# Designing a minibinder against a Rhizobium lytic transglycosylase

Target, the Rhizobium lytic transglycosylase: MKVFYCKSWFQAQKRPTEVWTEEKARKCHLEGALYTALIGSIESPTCVLQIKNDFVAVSFLDNHLRDYVVYVFSESSPETLFLERATHREYVGDTDQIDHASIYYFKQDGSLTITRQFFNPHRSEKAVSSTDVAANFSPKPEFGHYEDFIRFERS

Starting binder: NLLEKLKKLAKKSSYYEIEEALEEIIEEFDDDHAIYLLEFVAQFIAAYKEAKKKGDPEDIQDIKTNFKQKAALFDGPEKQLLEVILELLE

This is the structural model for those sequences.
């Protein structure tokens, strides 16, 4: 797995802002400062990870570099992160316009809130449920080892 | 106050200035969810200002529409804050 680094990923323009060396990104990781990991390619990553102490956000990009799935992880214990939000987006054709999206809000007790947004025409739906959240826990990443966060098939 | 910091961020002229201001704001926050929101706002502001600089009104409108659609996926107070940010850039 090739991993590249940058200061941030400019999703609206589908490019990195400032490409960083591994050494600079490692320094940020060790200090708990924000950095971005690009999976597979600098120009066409399959995943983009925003990483800070106690936080990881993962954006899965399609073949048009659109973020069709986003995972947000936050700290559950000193060594563990919890997937608390998953956003799934369906786009209109090859455009960057969203047709509809589903947002999953997980709590560690198994509570689940699902919000769906539709944009053609505009309407929203909300449901509450419960689910097994055992697969939502992941160890905090070590630098360069992001396999636990880039698994698309988490739930 | 997060709103005042976002207003300050929205007034920046270039992506480098936006990144610098964002780093200062992030260093002051303990709330990781606020950090995610701030990154989203910074990326939109940067894209919007670049599109305005190029002067293509169709690109400007597409960026605003995309921001509005993604902002709608946030909840309550966060959504309202993002809508205020959009108005500040107009």

Every structure and outcome here is computed, and none has been confirmed by experiment.

## The target's loop around F10

Trial 1. Binder Q43, in helix 3, touches target F10 and hydrogen bonds to the W9 backbone. What would you anticipate from Q to D at position 43?

Result: A large predicted improvement, making this the incumbent, the design on which subsequent trials build. D43 touches target F10, Q11 and A12, hydrogen bonding to the last two's backbone. A short carboxylate probably suits this loop's amide groups.

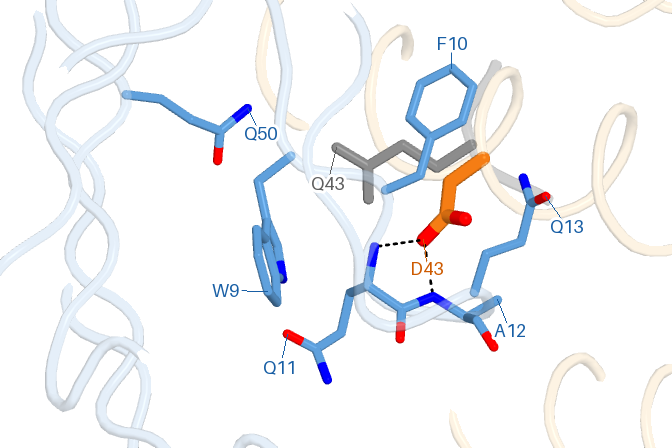
Q to D at position 43 near target W9 to A12, with the old side chain gray, the new one orange and target residues blue. Dashes in these pictures mark polar contacts in a single prediction; the text goes by what most predictions agree on, which may be fewer bonds.

Trial 2. Binder E23 forms a salt bridge with target K7, and binder A46 touches target F10. Which way does binding move with E to M at position 23 and A to L at position 46?

Result: Downward, in the prediction; both are dropped. Each keeps its neighbour, but the salt bridge disappears. Lost charge pairing or crowding at F10 could be responsible.

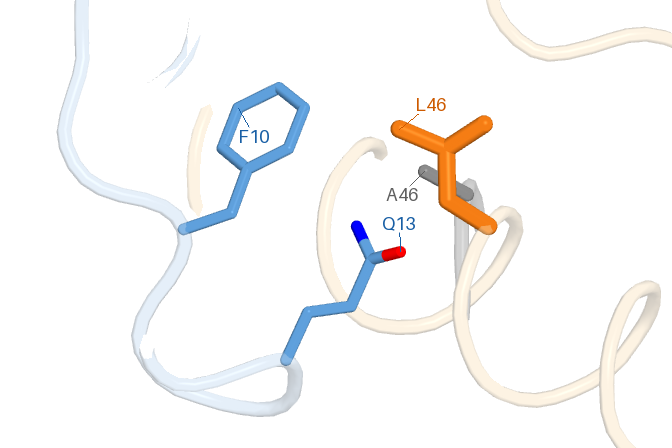
A to L at position 46 near target F10 and Q13.

Trial 3. Binder E19 touches target K7 and hydrogen bonds to T17; binder A47 touches target Q13. Should you prioritize E to D at position 19 with A to S at position 47?

Result: No particular reason; predicted binding is about unchanged, and the incumbent stays. D19 trades T17 for a salt bridge with K7 but nears the target's acidic E18, while S47 only grazes the loop. These effects may cancel.

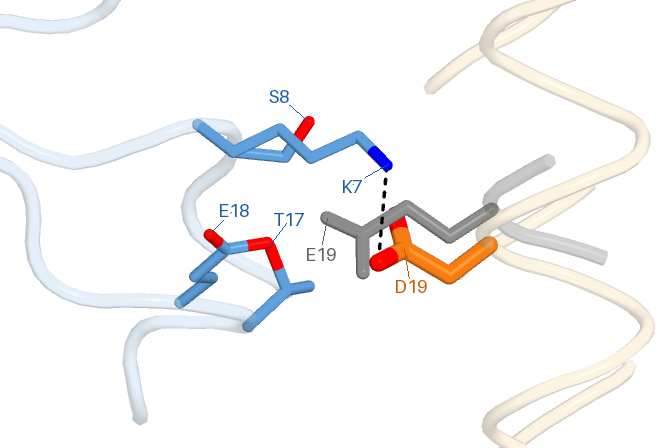
E to D at position 19 near target K7, T17 and E18.

Trial 4. Binder Y15 rests on target F10, and binder E39 skims target S8, L34 and Q50. What do Y to W at position 15 and E to Y at position 39 do to the interaction?

Result: Nothing notable is predicted, so neither is kept. W15 additionally reaches target R15 and T17, and Y39 meets L34. The rings seem tolerated, without evident benefit.

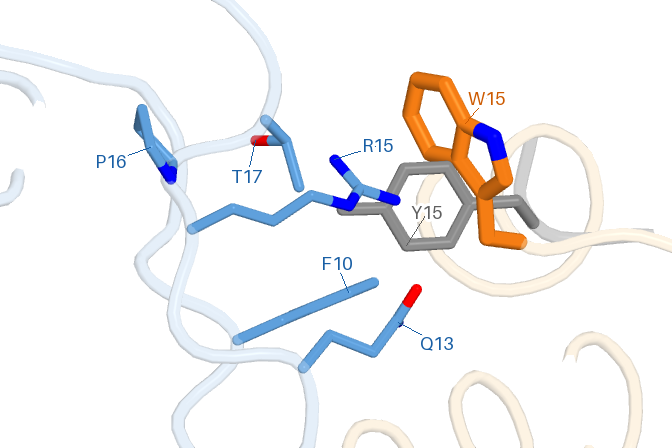
Y to W at position 15 near target F10, R15 and T17.

## Binder helices 3 and 4

Trial 5. Binder A72, in helix 4, touches target F119. Would A to R at position 72 outcompete the incumbent?

Result: No, it is predicted to lose heavily and is discarded. R72 keeps F119 and adds a hydrogen bond to target H122, so the contacts leave the loss unexplained. Its length or charge may fit poorly.

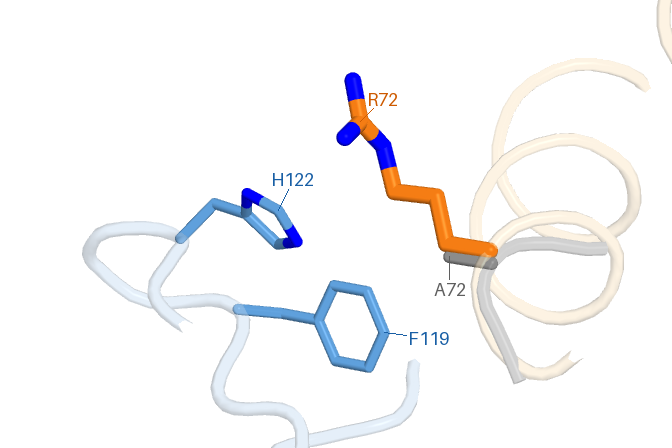
A to R at position 72 near target F119 and H122.

Trial 6. Binder Y36 lies against target F55 and A57. What would you expect from Y to N at position 36?

Result: A predicted decline; Y36 stays. N36 keeps F55 and hydrogen bonds to target Q50, but loses A57. A small polar group probably covers this hydrophobic patch poorly.

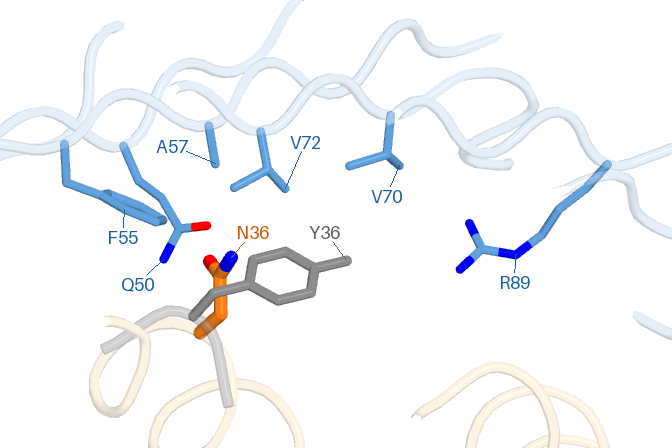
Y to N at position 36 near target Q50, F55 and A57.

Trial 7. Binder A47 sits against target Q13. Which direction does binding take with A to E at position 47?

Result: Sharply downward, as modelled; A47 stays. E47 touches target A12 and Q13 without gaining a charged partner. Its bulk or unpaired charge may be costly.

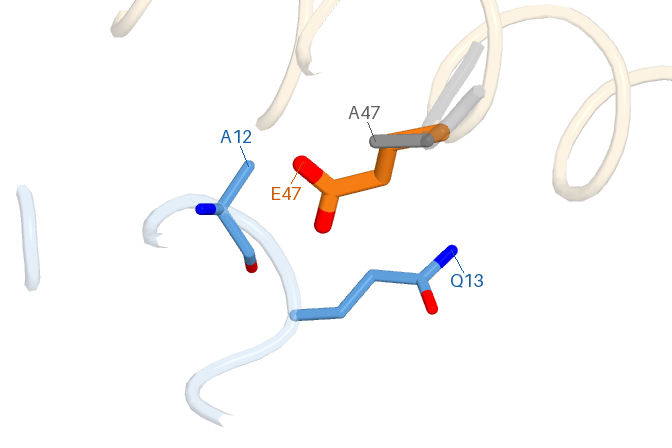
A to E at position 47 near target A12 and Q13.

Trial 8. Binder F44 only brushes target A12. Is F to M at position 44 worth prioritizing?

Result: No, predicted binding falls; F44 stays. M44 has no consistent target contact, and binder Y15 loses target F10. The ring may brace the binder's own helices.

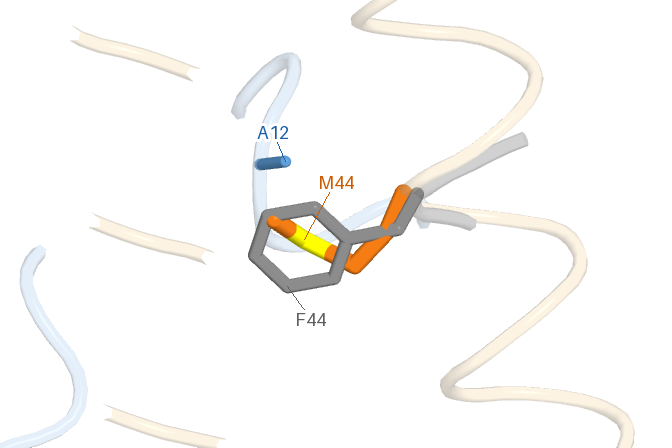
F to M at position 44 near target A12.

Trial 9. Binder Y36 still covers target F55 and A57. What does Y to L at position 36 do to the interaction?

Result: The predicted interaction holds, and the incumbent stays. L36 keeps F55 and exchanges A57 for target V72. Alongside trial 6, this suggests hydrophobic bulk matters more than the ring itself.

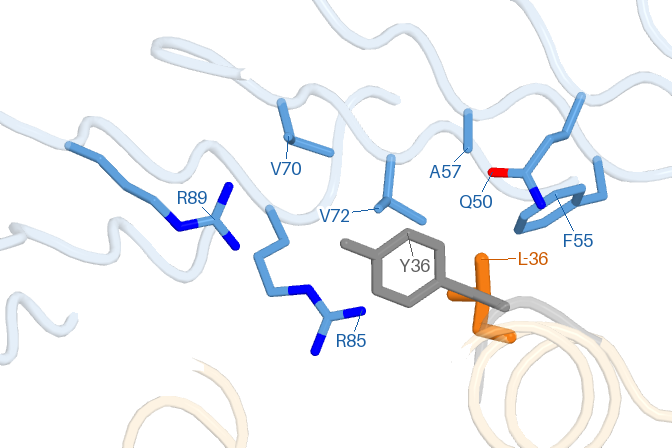
Y to L at position 36 near target F55, A57 and V72.

## The binder's loop at 75 and helix 2

Trial 10. Binder D75, in a loop, grazes target Y105. Would D to E at position 75 beat the incumbent?

Result: Plausibly not; predictions match them evenly, and D75 stays. E75 reaches Y105 and hydrogen bonds to target T115, perhaps offset by the cost of ordering a longer side chain.

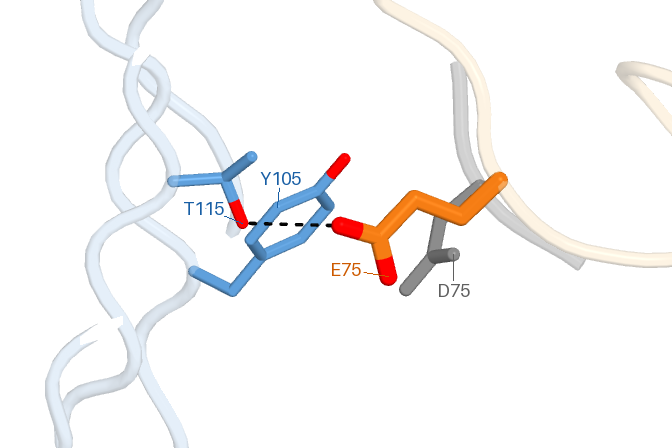
D to E at position 75 near target Y105 and T115.

Trial 11. With binder D75 still skimming target Y105, what would you anticipate from D to P at position 75?

Result: A predicted improvement, and a new incumbent. P75 nestles against target R85 and Y105. Proline plausibly offers the aromatic ring a nonpolar surface while stiffening the binder's loop.

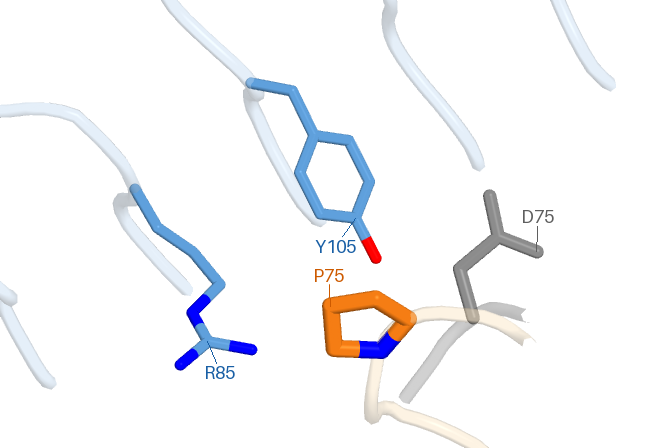
D to P at position 75 near target R85 and Y105.

Trial 12. Binder E19, in helix 2, touches and hydrogen bonds to target T17. Which way does binding move with E to L at position 19?

Result: Upward, in the prediction; L19 joins the incumbent. It gives up the hydrogen bond but touches both T17 and target F10. Enclosing that ring probably repays the loss.

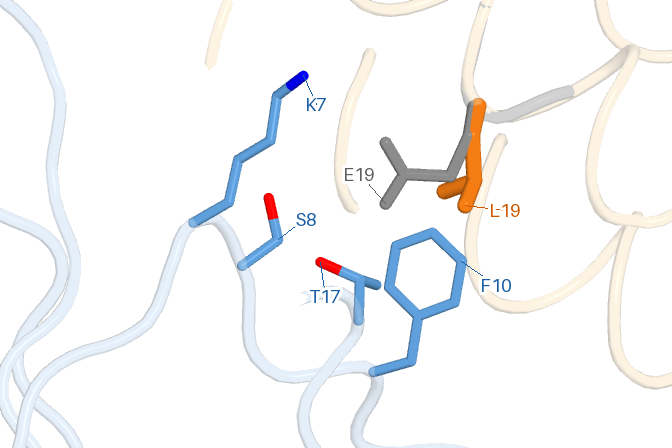
E to L at position 19 near target F10 and T17.

Trial 13. Binder Y15 lies against target F10 and R15. Should you prioritize Y to M at position 15?

Result: No, predicted binding falls steeply; Y15 stays. M15 makes no lasting target contact, and binder L19 and E23 lose their packing too. An aromatic ring here probably seats helix 2, consistent with W being tolerated in trial 4.

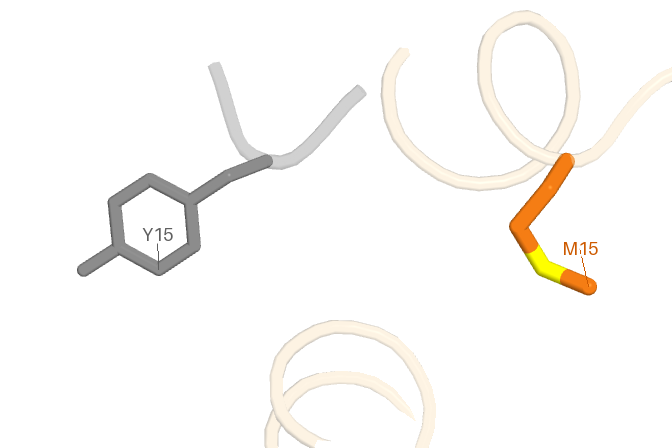
Y to M at position 15, with the old binder laid onto the new pose.

## The target's strands and adjoining loops

Trial 14. Binder D32 touches target F55 and forms a salt bridge with K52, but sits near the acidic D54; binder A72 touches target F119. What do D to S at position 32 and A to N at position 72 do to the interaction?

Result: They are predicted to tighten it, and both enter the incumbent. S32 hydrogen bonds to K52 and D54, binder D30's backbone also bonds to K52, and N72 keeps F119. Relieved repulsion may help, but neither mutation is tested alone.

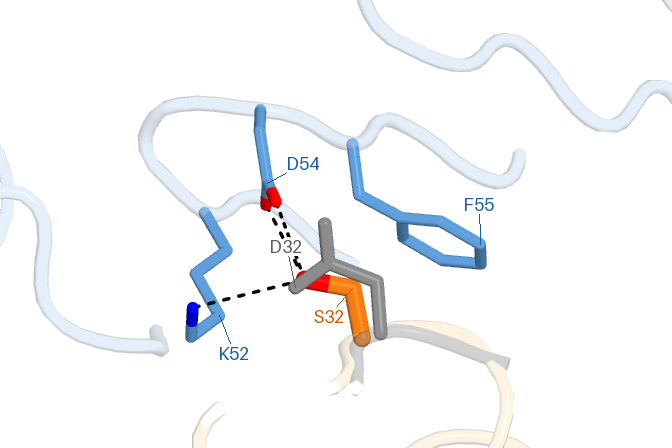
D to S at position 32 near target K52, D54 and F55.

Trial 15. Binder S32 hydrogen bonds to target K52 and D54; binder K70 pairs with target D67 and touches I98, near the positive R89. Would S to H at position 32 with K to R at position 70 outcompete the incumbent?

Result: No, it is predicted to lose; both are dropped. H32 lacks both hydrogen bonds. R70 keeps the salt bridge and the nearby like charge, trading I98 for a hydrogen bond to target Y91. Either mutation could be responsible.

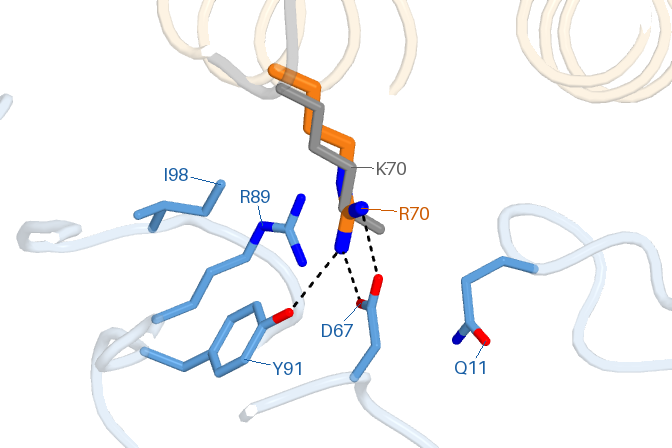
K to R at position 70 near target D67, R89, Y91 and I98.

Trial 16. Binder A46 touches target F10. What would you expect from A to F at position 46?

Result: A large predicted decline; A46 stays. F46 reaches F10 and target Q13, but binder L22 loses F10, and the hydrogen bonds to target K52 vanish. Extra bulk probably shifts the binder, which would also fit trial 2.

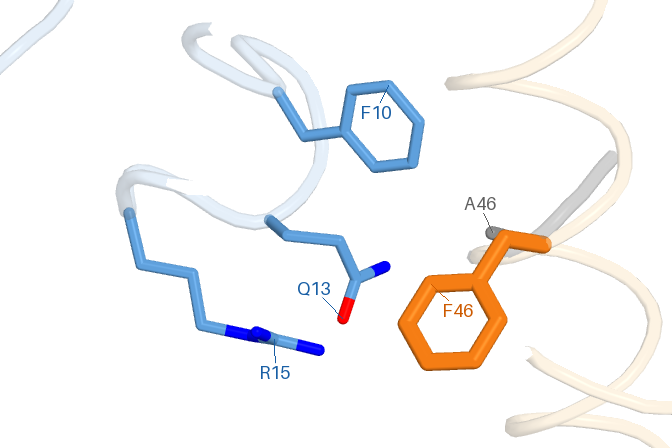
A to F at position 46 near target F10 and Q13.

Trial 17. Binder H33 packs against target F55 and E84, hydrogen bonding to the latter. Where does binding go with H to Q at position 33?

Result: Far downward, as computed; H33 stays. Q33 keeps the hydrogen bond but loses the packing, and binder D30 and S32 lose their bonds to target K52. The ring's shape appears to matter.

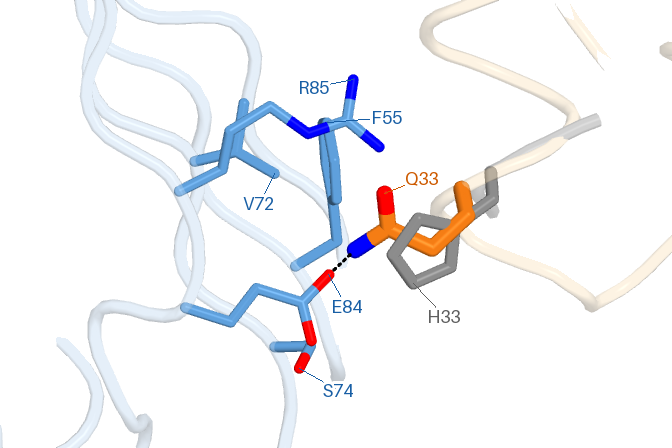
H to Q at position 33 near target F55 and E84.

Trial 18. Binder L73 sits among target T87, R89, A101, I103 and Q117. Is L to E at position 73 worth prioritizing?

Result: No, predicted binding drops sharply; L73 stays. E73 gains a salt bridge with R89 but loses A101 and Q117, while binder P75 and E78 lose their contacts. Burying a carboxylate here probably costs more than the pairing returns.

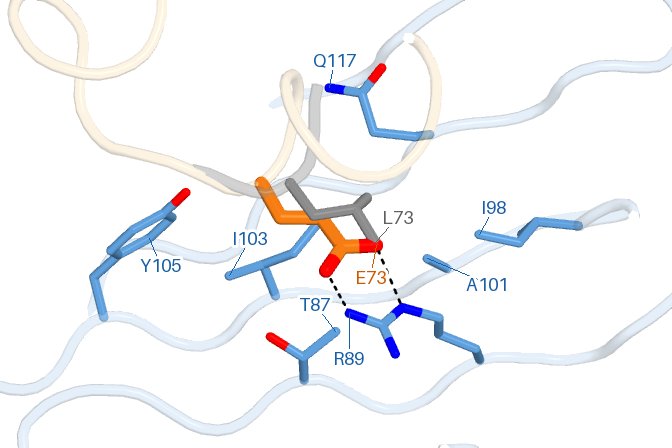
L to E at position 73 near target T87, R89, A101 and I103.

## The whole interface

The best design overall comes from trial 14. It carries L19, S32, D43, N72 and P75, and is predicted to bind far better than the start.

Final binder: NLLEKLKKLAKKSSYYEILEALEEIIEEFDDSHAIYLLEFVADFIAAYKEAKKKGDPEDIQDIKTNFKQKANLFPGPEKQLLEVILELLE

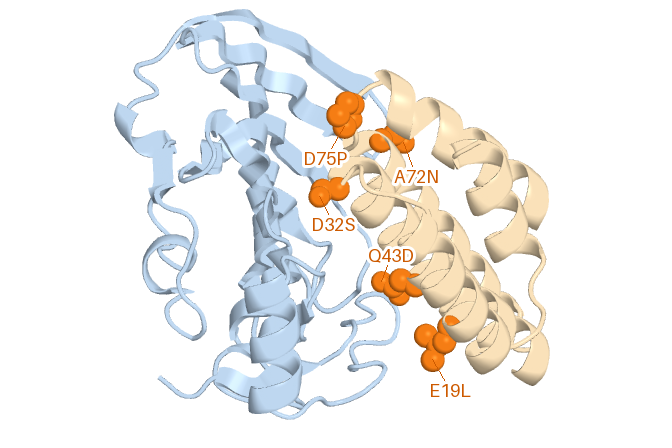
The final complex, with the target pale blue, the binder pale orange and side chains that differ from the start as orange spheres.

Around target F10, the predictions favor D at binder position 43 to engage the loop backbone, an aromatic at 15, L at 19, F at 44, and small residues at 46 and 47.

Around target F55, they favor hydrophobic bulk at binder position 36 and H at 33. S at 32 suits target K52 and D54, though its support comes only from paired mutations. Farther along the strands, they favor L at binder position 73 and P at 75.

The predictions argue against F at binder position 46, E at 47 or 73, R at 72, N at 36, and giving up the rings at 15, 33 or 44. On this target, an added hydrogen bond or salt bridge is not expected to make up for lost packing by itself.